# Designing a nanobody against a YqcC-like protein

The target is a YqcC-like domain-containing protein from Litoribrevibacter, and the sequence used may represent just one domain. The site spans helical residues and neighbouring loops. All structures and binding effects described here come from calculation rather than experiment.

Target sequence: MTNTTSQQYVQIKQLLIDLENELMSLAVWSETPPSPEAFLSQQPFAYDTMTLVEWIQYIFIPKMSELIEMEGPLPSRCGISPMAEEYFKQSGLDISRLMGLLASIDQELGGLAEN

Starting nanobody: EVQLVESGGGLVQPGGSLRLSCAASGRTSSIDVMAWFRQAPGQEREFVAGIDFIRRKLLYADSVRGRFTNSRDNSKNTLYLQMNSLRAEDTAVYYCAALLLNLGGEPDPPKYYLYWGQGTLVTVSS

Folding the sequences together gives this model.
Amino acid sequence: MTNTTSQQYVQIKQLLIDLENELMSLAVWSETPPSPEAFLSQQPFAYDTMTLVEWIQYIFIPKMSELIEMEGPLPSRCGISPMAEEYFKQSGLDISRLMGLLASIDQELGGLAEN
Amino acid sequence: EVQLVESGGGLVQPGGSLRLSCAASGRTSSIDVMAWFRQAPGQEREFVAGIDFIRRKLLYADSVRGRFTNSRDNSKNTLYLQMNSLRAEDTAVYYCAALLLNLGGEPDPPKYYLYWGQGTLVTVSS
Repeated sequence: MTNTTSQQYVQIKQLLIDLENELMSLAVWSETPPSPEAFLSQQPFAYDTMTLVEWIQYIFIPKMSELIEMEGPLPSRCGISPMAEEYFKQSGLDISRLMGLLASIDQELGGLAEN
Repeated sequence: EVQLVESGGGLVQPGGSLRLSCAASGRTSSIDVMAWFRQAPGQEREFVAGIDFIRRKLLYADSVRGRFTNSRDNSKNTLYLQMNSLRAEDTAVYYCAALLLNLGGEPDPPKYYLYWGQGTLVTVSS
């Protein structure tokens, strides 16, 4: 019987690639990682030591990639969409595609939680 | 990759105490939650206690609240579970587990944990 989890890993991996490309297109991508001390933040999304984009780039995407590589349990909720909406609220950027990608990731992760 | 090794299990009388240790190695700086689960024969794994590093919260199942205490040794990358006032119902294999990425959900379902230790047996018996 075909493993639907394998299909979901493939789809989420593609969404992460698209997310990376969209952040680059918006010119918010960071070429320099945060300091090692920034990764020790105990605030949600490390907001005291890095930007939301840095968190996505250096924490979320690498951790999701590790979960996919290990075929491990993906998180059941994605709280990134509301955080991104608030973070970019006053930016003047057209974030419609970004928000669409984050919603698609959240939908995929929500579907995994029902299993 | 993270490796977890539990120790400290054993036989103890009701009312006694044990201290479990979970030594973590590898990429431990990337872990969002470290937790203890337990499994009695014929039962599903159940959440016991944990440290949510994102919310900066110590978490306890209602059945152990007030009797068990989590602590951490930052210099040794080790999580401890101090278990006091032990009861026969606490008899189980205790597992250390690590949840790599928590996006705001409650961390008590075992299905969200990527890394698991091999377990340490705690027997509470006269």

Residues are numbered sequentially along each chain, not by an antibody scheme. The nanobody meets the target through its three binding loops, CDR1, CDR2 and CDR3. Each variant is made from, and compared with, the best design so far, called the incumbent.

1. Changing S to R at position 29 in CDR1 and R to N at position 56 in CDR2 gives a variant predicted to bind better. S29 had no steady contact, whereas the long, positive R29 lies against target P62 and K63 and forms a salt bridge with target E66. Binder R27 loses its own bridge to E66, binder S30 gains a hydrogen bond to target K63, and N56 only grazes the target Q42 that R56 rested on. R29 plausibly helps, though neither change is tested alone. Both are carried forward.

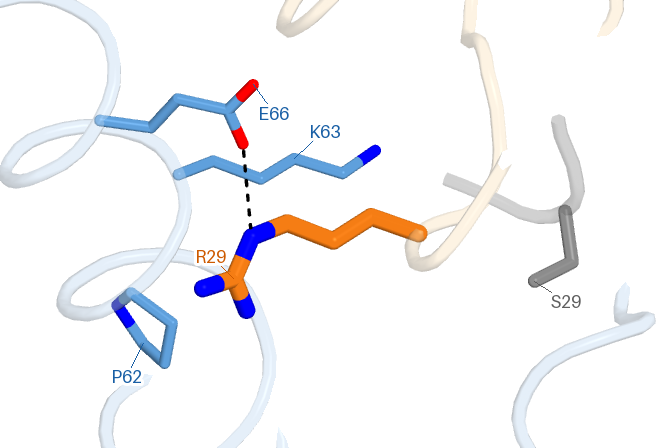
S to R at position 29 near target P62, K63 and E66, with the old binder overlaid on the new pose (old side chain gray, new orange, target blue). In every panel, a dashed line is a polar contact in that particular model; a bond that most other predictions lack is treated as absent in the text.

2. With Y to F at position 112 and L to I at position 114, both in CDR3, the variant ranks lower. F112 still meets target S76, and I114 still covers target L67, M70 and P73. Binder Y115 gains contact with target M70, but binder R29 loses its packing and salt bridge. Even conservative changes may shift a neighbouring loop. The incumbent stays.

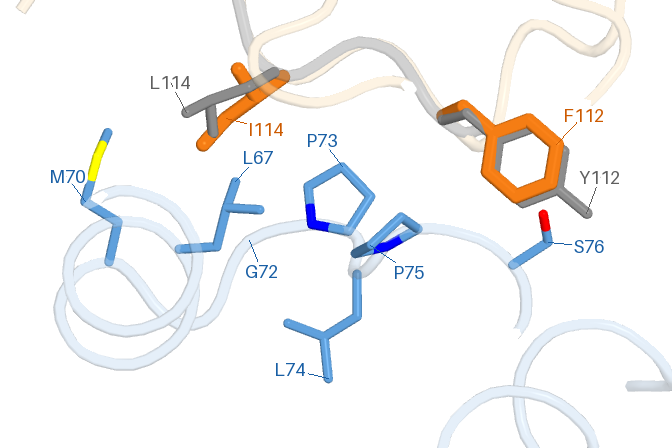
Y to F at 112 and L to I at 114, with target L67, M70, P73 and S76.

3. The CDR3 changes L to V at position 100 and L to I at position 101 are predicted to diminish binding. The shorter V100 keeps its backbone hydrogen bond to target K63 but no longer reaches target E66, while I101 gives up target M64. Binder R29 again loses its contacts. Reduced packing may explain the result, and the pair is dropped.

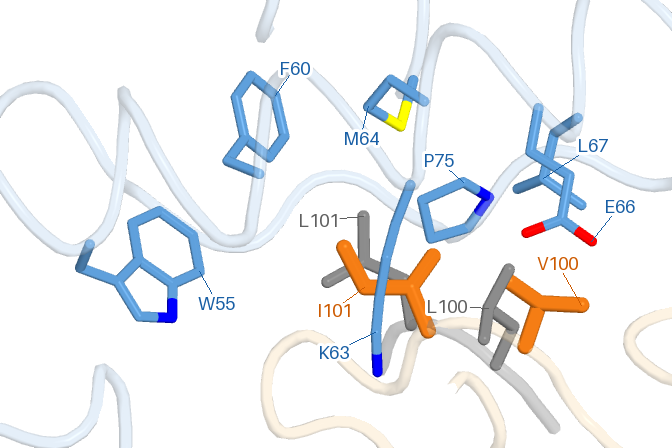
L to V at 100 and L to I at 101, with target F60, K63, M64, E66 and L67.

4. A variant with L to Y at position 101, L to K at position 103 and Y to H at position 115, all in CDR3, scores far below the incumbent. It cannot be placed reliably on the target. The leucines had covered a largely nonpolar patch including target W55, F60, M64 and P75, and Y115 had hydrogen-bonded to target E66. A bulky ring and a charge probably suit that patch poorly.

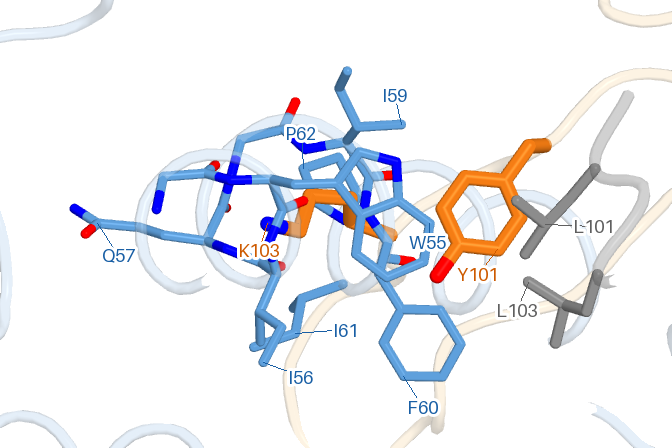
L to Y at 101 and L to K at 103, overlaid on the earlier pose near target W55 and F60.

5. Changing R to E at position 29 in CDR1 and F to L at position 53 in CDR2 ranks far lower. E29 makes no steady contact, and L53 loses the faint touch of F53 on target Q42. Binder S30 also loses a hydrogen bond to target K63, and binder L103 leaves target F60. A negative side chain cannot replace the bridge to target E66 and may be repelled.

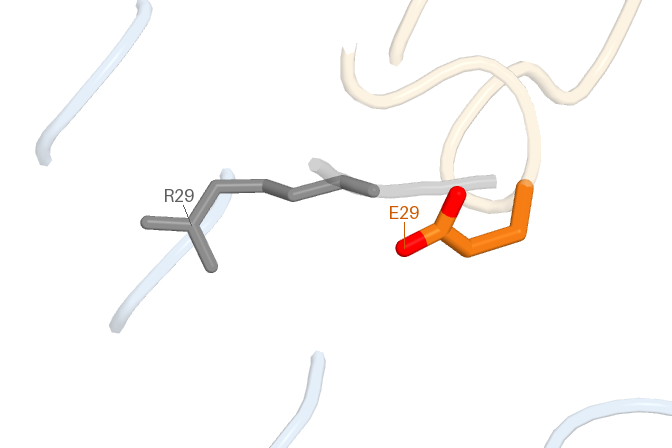
R to E at 29, with the old binder overlaid on the new pose and no target residue near enough to draw.

6. The CDR3 changes Y to K at position 112, Y to N at position 113 and L to M at position 114 are predicted to diminish binding sharply. No dependable pose emerges. Y112 had rested on target S76, Y113 had brushed target P73, and L114 had filled the space by target L67, M70 and P73. Removing both rings may also unsettle the loop.

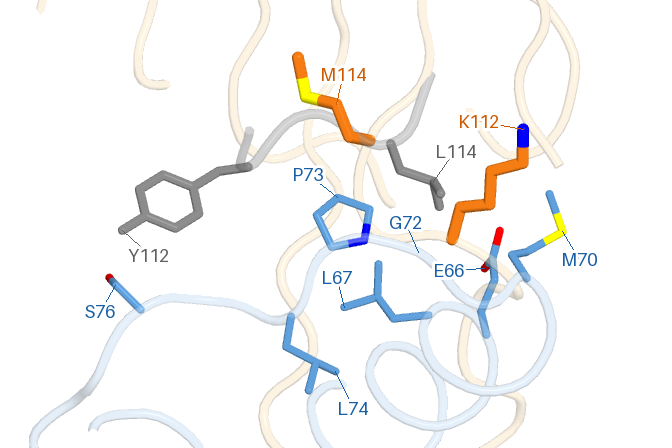
Y to K at 112 and L to M at 114, overlaid on the earlier pose near target L67, M70, P73 and S76.

7. Combining I to L at position 54 in CDR2 with L to S at position 100 and L to P at position 114 in CDR3 scores far below the incumbent. The binding arrangement is unresolved. I54 had only skimmed target Q42 to P44, but both leucines had packed against target L67. Serine offers little nonpolar surface and proline constrains the backbone, so either could be costly.

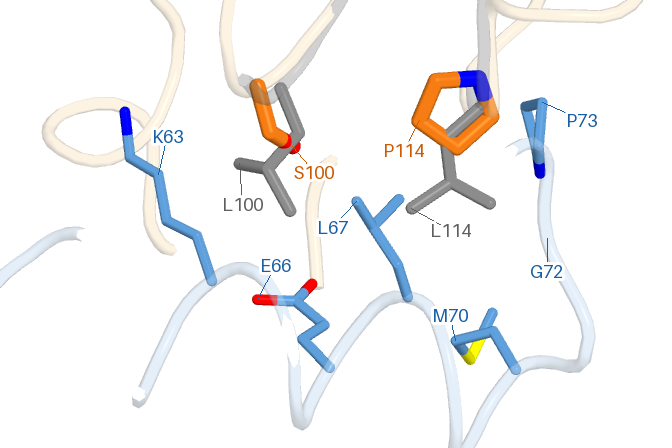
L to S at 100 and L to P at 114, overlaid on the earlier pose near target K63, L67 and M70.

8. With R to K at position 29 in CDR1 and L to S at position 114 in CDR3, the variant is predicted to bind much worse. Its placement is uncertain. Lysine preserves the charge that paired with target E66, so the likelier cause is the small, polar serine facing target L67, M70 and P73.

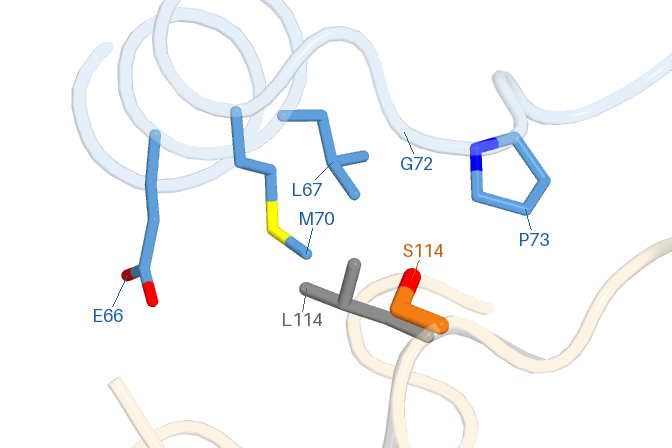
L to S at 114, with target L67, M70 and P73.

9. Changing L to V at position 103 and Y to H at position 115 in CDR3 ranks far lower, with no trustworthy pose. Valine may be too short to span target W55, F60, P75 and C78 as leucine did. Histidine may likewise fall short of target E66, which the tyrosine reached.

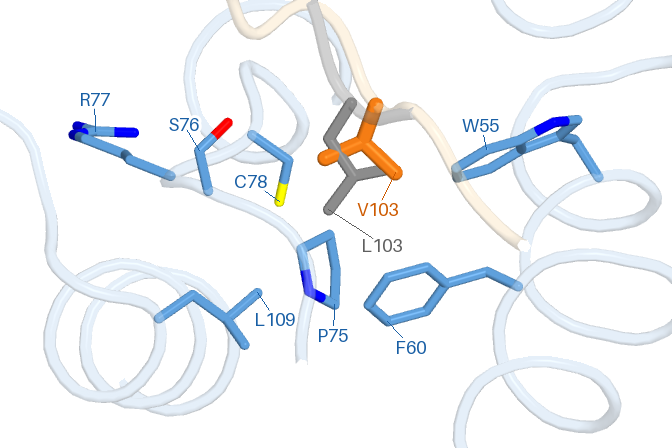
L to V at 103, with target W55, F60, P75 and C78.

10. The changes F to M at position 53 in CDR2 and Y to M at position 112 in CDR3 score far below the incumbent. The model finds no convincing complex. The modest earlier contacts, F53 with target Q42 and Y112 with target S76, do not explain so large a drop. The rings may help shape the nanobody's loops.

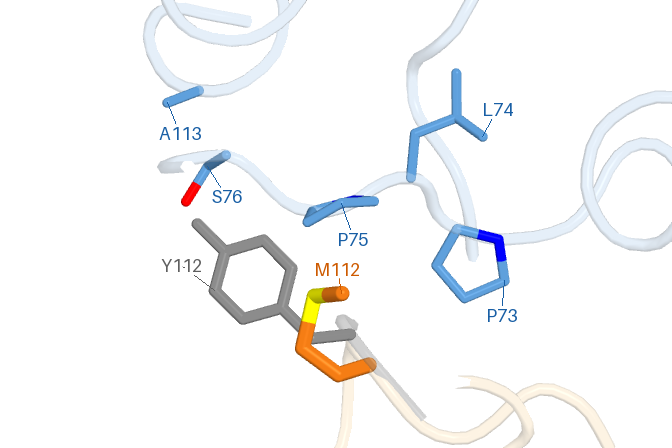
Y to M at 112, with target P73 to S76 and A113.

11. A variant with I to L at position 54 in CDR2 and Y to Q at position 115 in CDR3 is predicted to bind much worse. Again the pose is unreliable. I54 had lain only loosely beside target Q42 to P44, so disrupting the hydrogen bond from Y115 to target E66 is one possible cause.

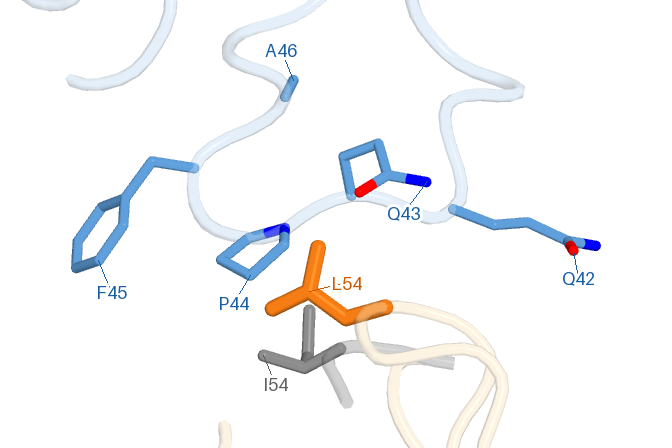
I to L at 54, overlaid on the earlier pose near target Q42, Q43 and P44.

12. Changing the same positions differently, I to P at position 54 and Y to L at position 115, ranks lower. P54 grazes target S41 and Q42. L115 has no hydroxyl for target E66 and makes no steady contact, while binder R29 stops packing against target P62 and K63. The drop is smaller than in the preceding variant, so losing that hydrogen bond seems insufficient to explain the earlier result. The incumbent is still variant 1.

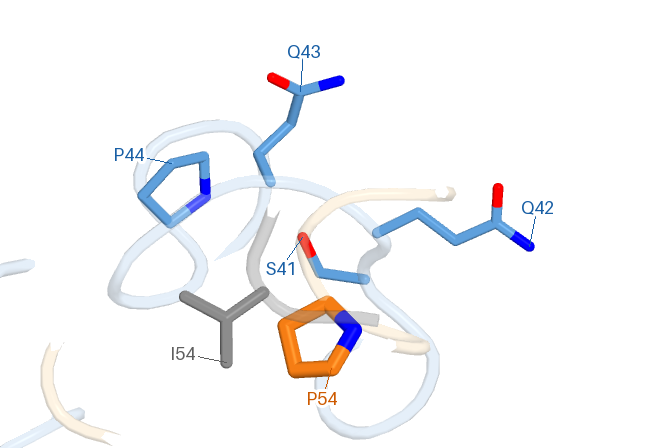
I to P at 54, with target S41 to P44.

13. Introducing R to G at position 55 in CDR2, with L to I at position 101 and G to Q at position 105 in CDR3, is predicted to boost binding. R55 had no steady contact, but G55 forms a backbone-to-backbone hydrogen bond with target Q42, perhaps because glycine allows a closer approach. Q105 packs against target P75, where G105 only brushed target S76. I101 again gives up target M64, so that loss can evidently be tolerated. Binder R27 regains its bridge to target E66, while binder Y112 leaves target S76. All three changes are carried forward, with the credit undivided.

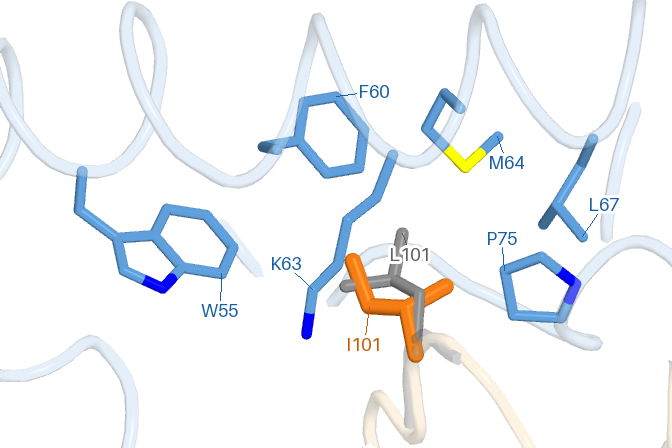
L to I at 101, with target F60, K63, M64 and P75.

14. The CDR2 changes I to S at position 54 and G to T at position 55, with Q to G at position 105 in CDR3, score far below the new incumbent. S54 loses the packing of I54 on target P44, T55 lacks the backbone bond to target Q42, and G105 no longer covers target P75. Binder Y112 returns to target S76, apparently too little to compensate.

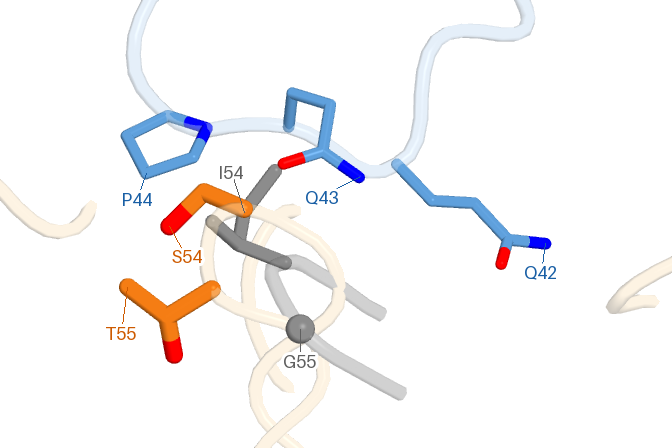
I to S at 54 and G to T at 55, with target Q42, Q43 and P44.

15. Changing I to D at position 31 in CDR1, I to N at position 54 in CDR2 and L to K at position 100 in CDR3 ranks far lower. No credible pose results. I31 had grazed target K63, I54 had rested on target P44, and L100 had packed against target K63, E66 and L67. Polar replacements probably forfeit this packing, and K100 may be repelled by K63.

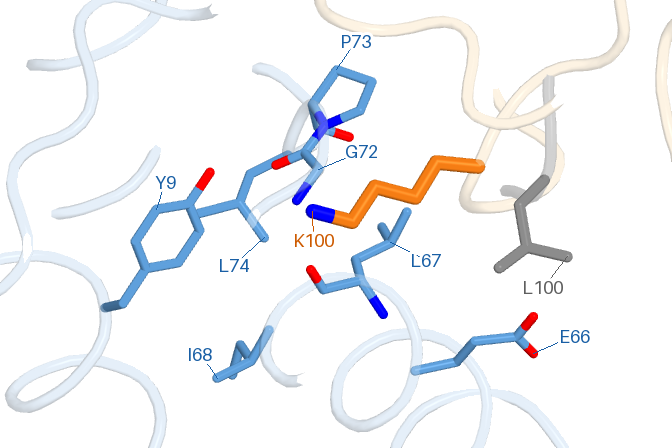
L to K at 100, overlaid on the earlier pose near target E66 and L67.

Variant 13 is the best overall, carrying R29, G55, N56, I101 and Q105. It ranks far higher than the start, and its predicted interface is moderately confident.

Final nanobody: EVQLVESGGGLVQPGGSLRLSCAASGRTRSIDVMAWFRQAPGQEREFVAGIDFIGNKLLYADSVRGRFTNSRDNSKNTLYLQMNSLRAEDTAVYYCAALLINLGQEPDPPKYYLYWGQGTLVTVSS

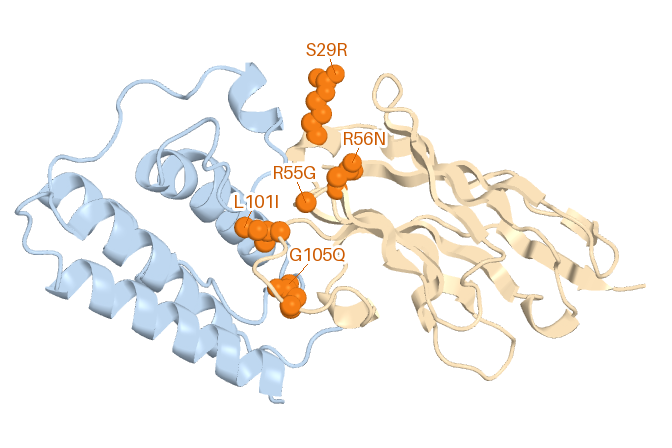
The final complex, with the target pale blue, the binder pale orange and side chains that differ from the start as orange spheres.

Against this target, the predictions favor a nonpolar CDR3 core: binder L100 and L114 around target L67, leucine or isoleucine at 101 against target F60 and P75, and L103 reaching target W55 and C78. Binder Q105 extends this surface over target P75. Around the core, they favor binder D32 and the backbones of S30 and L100 engaging target K63, with an arginine and Y115 engaging target E66. In the final design that arginine is R27 rather than R29. In CDR2, they favor I54 against target P44 and glycine at 55 beside target Q42.

The predictions argue against shortened or charged core side chains, an acid at binder position 29, and removal of the aromatic rings at 53, 112 and 115. Because every variant combines changes, these preferences for individual positions remain inferences.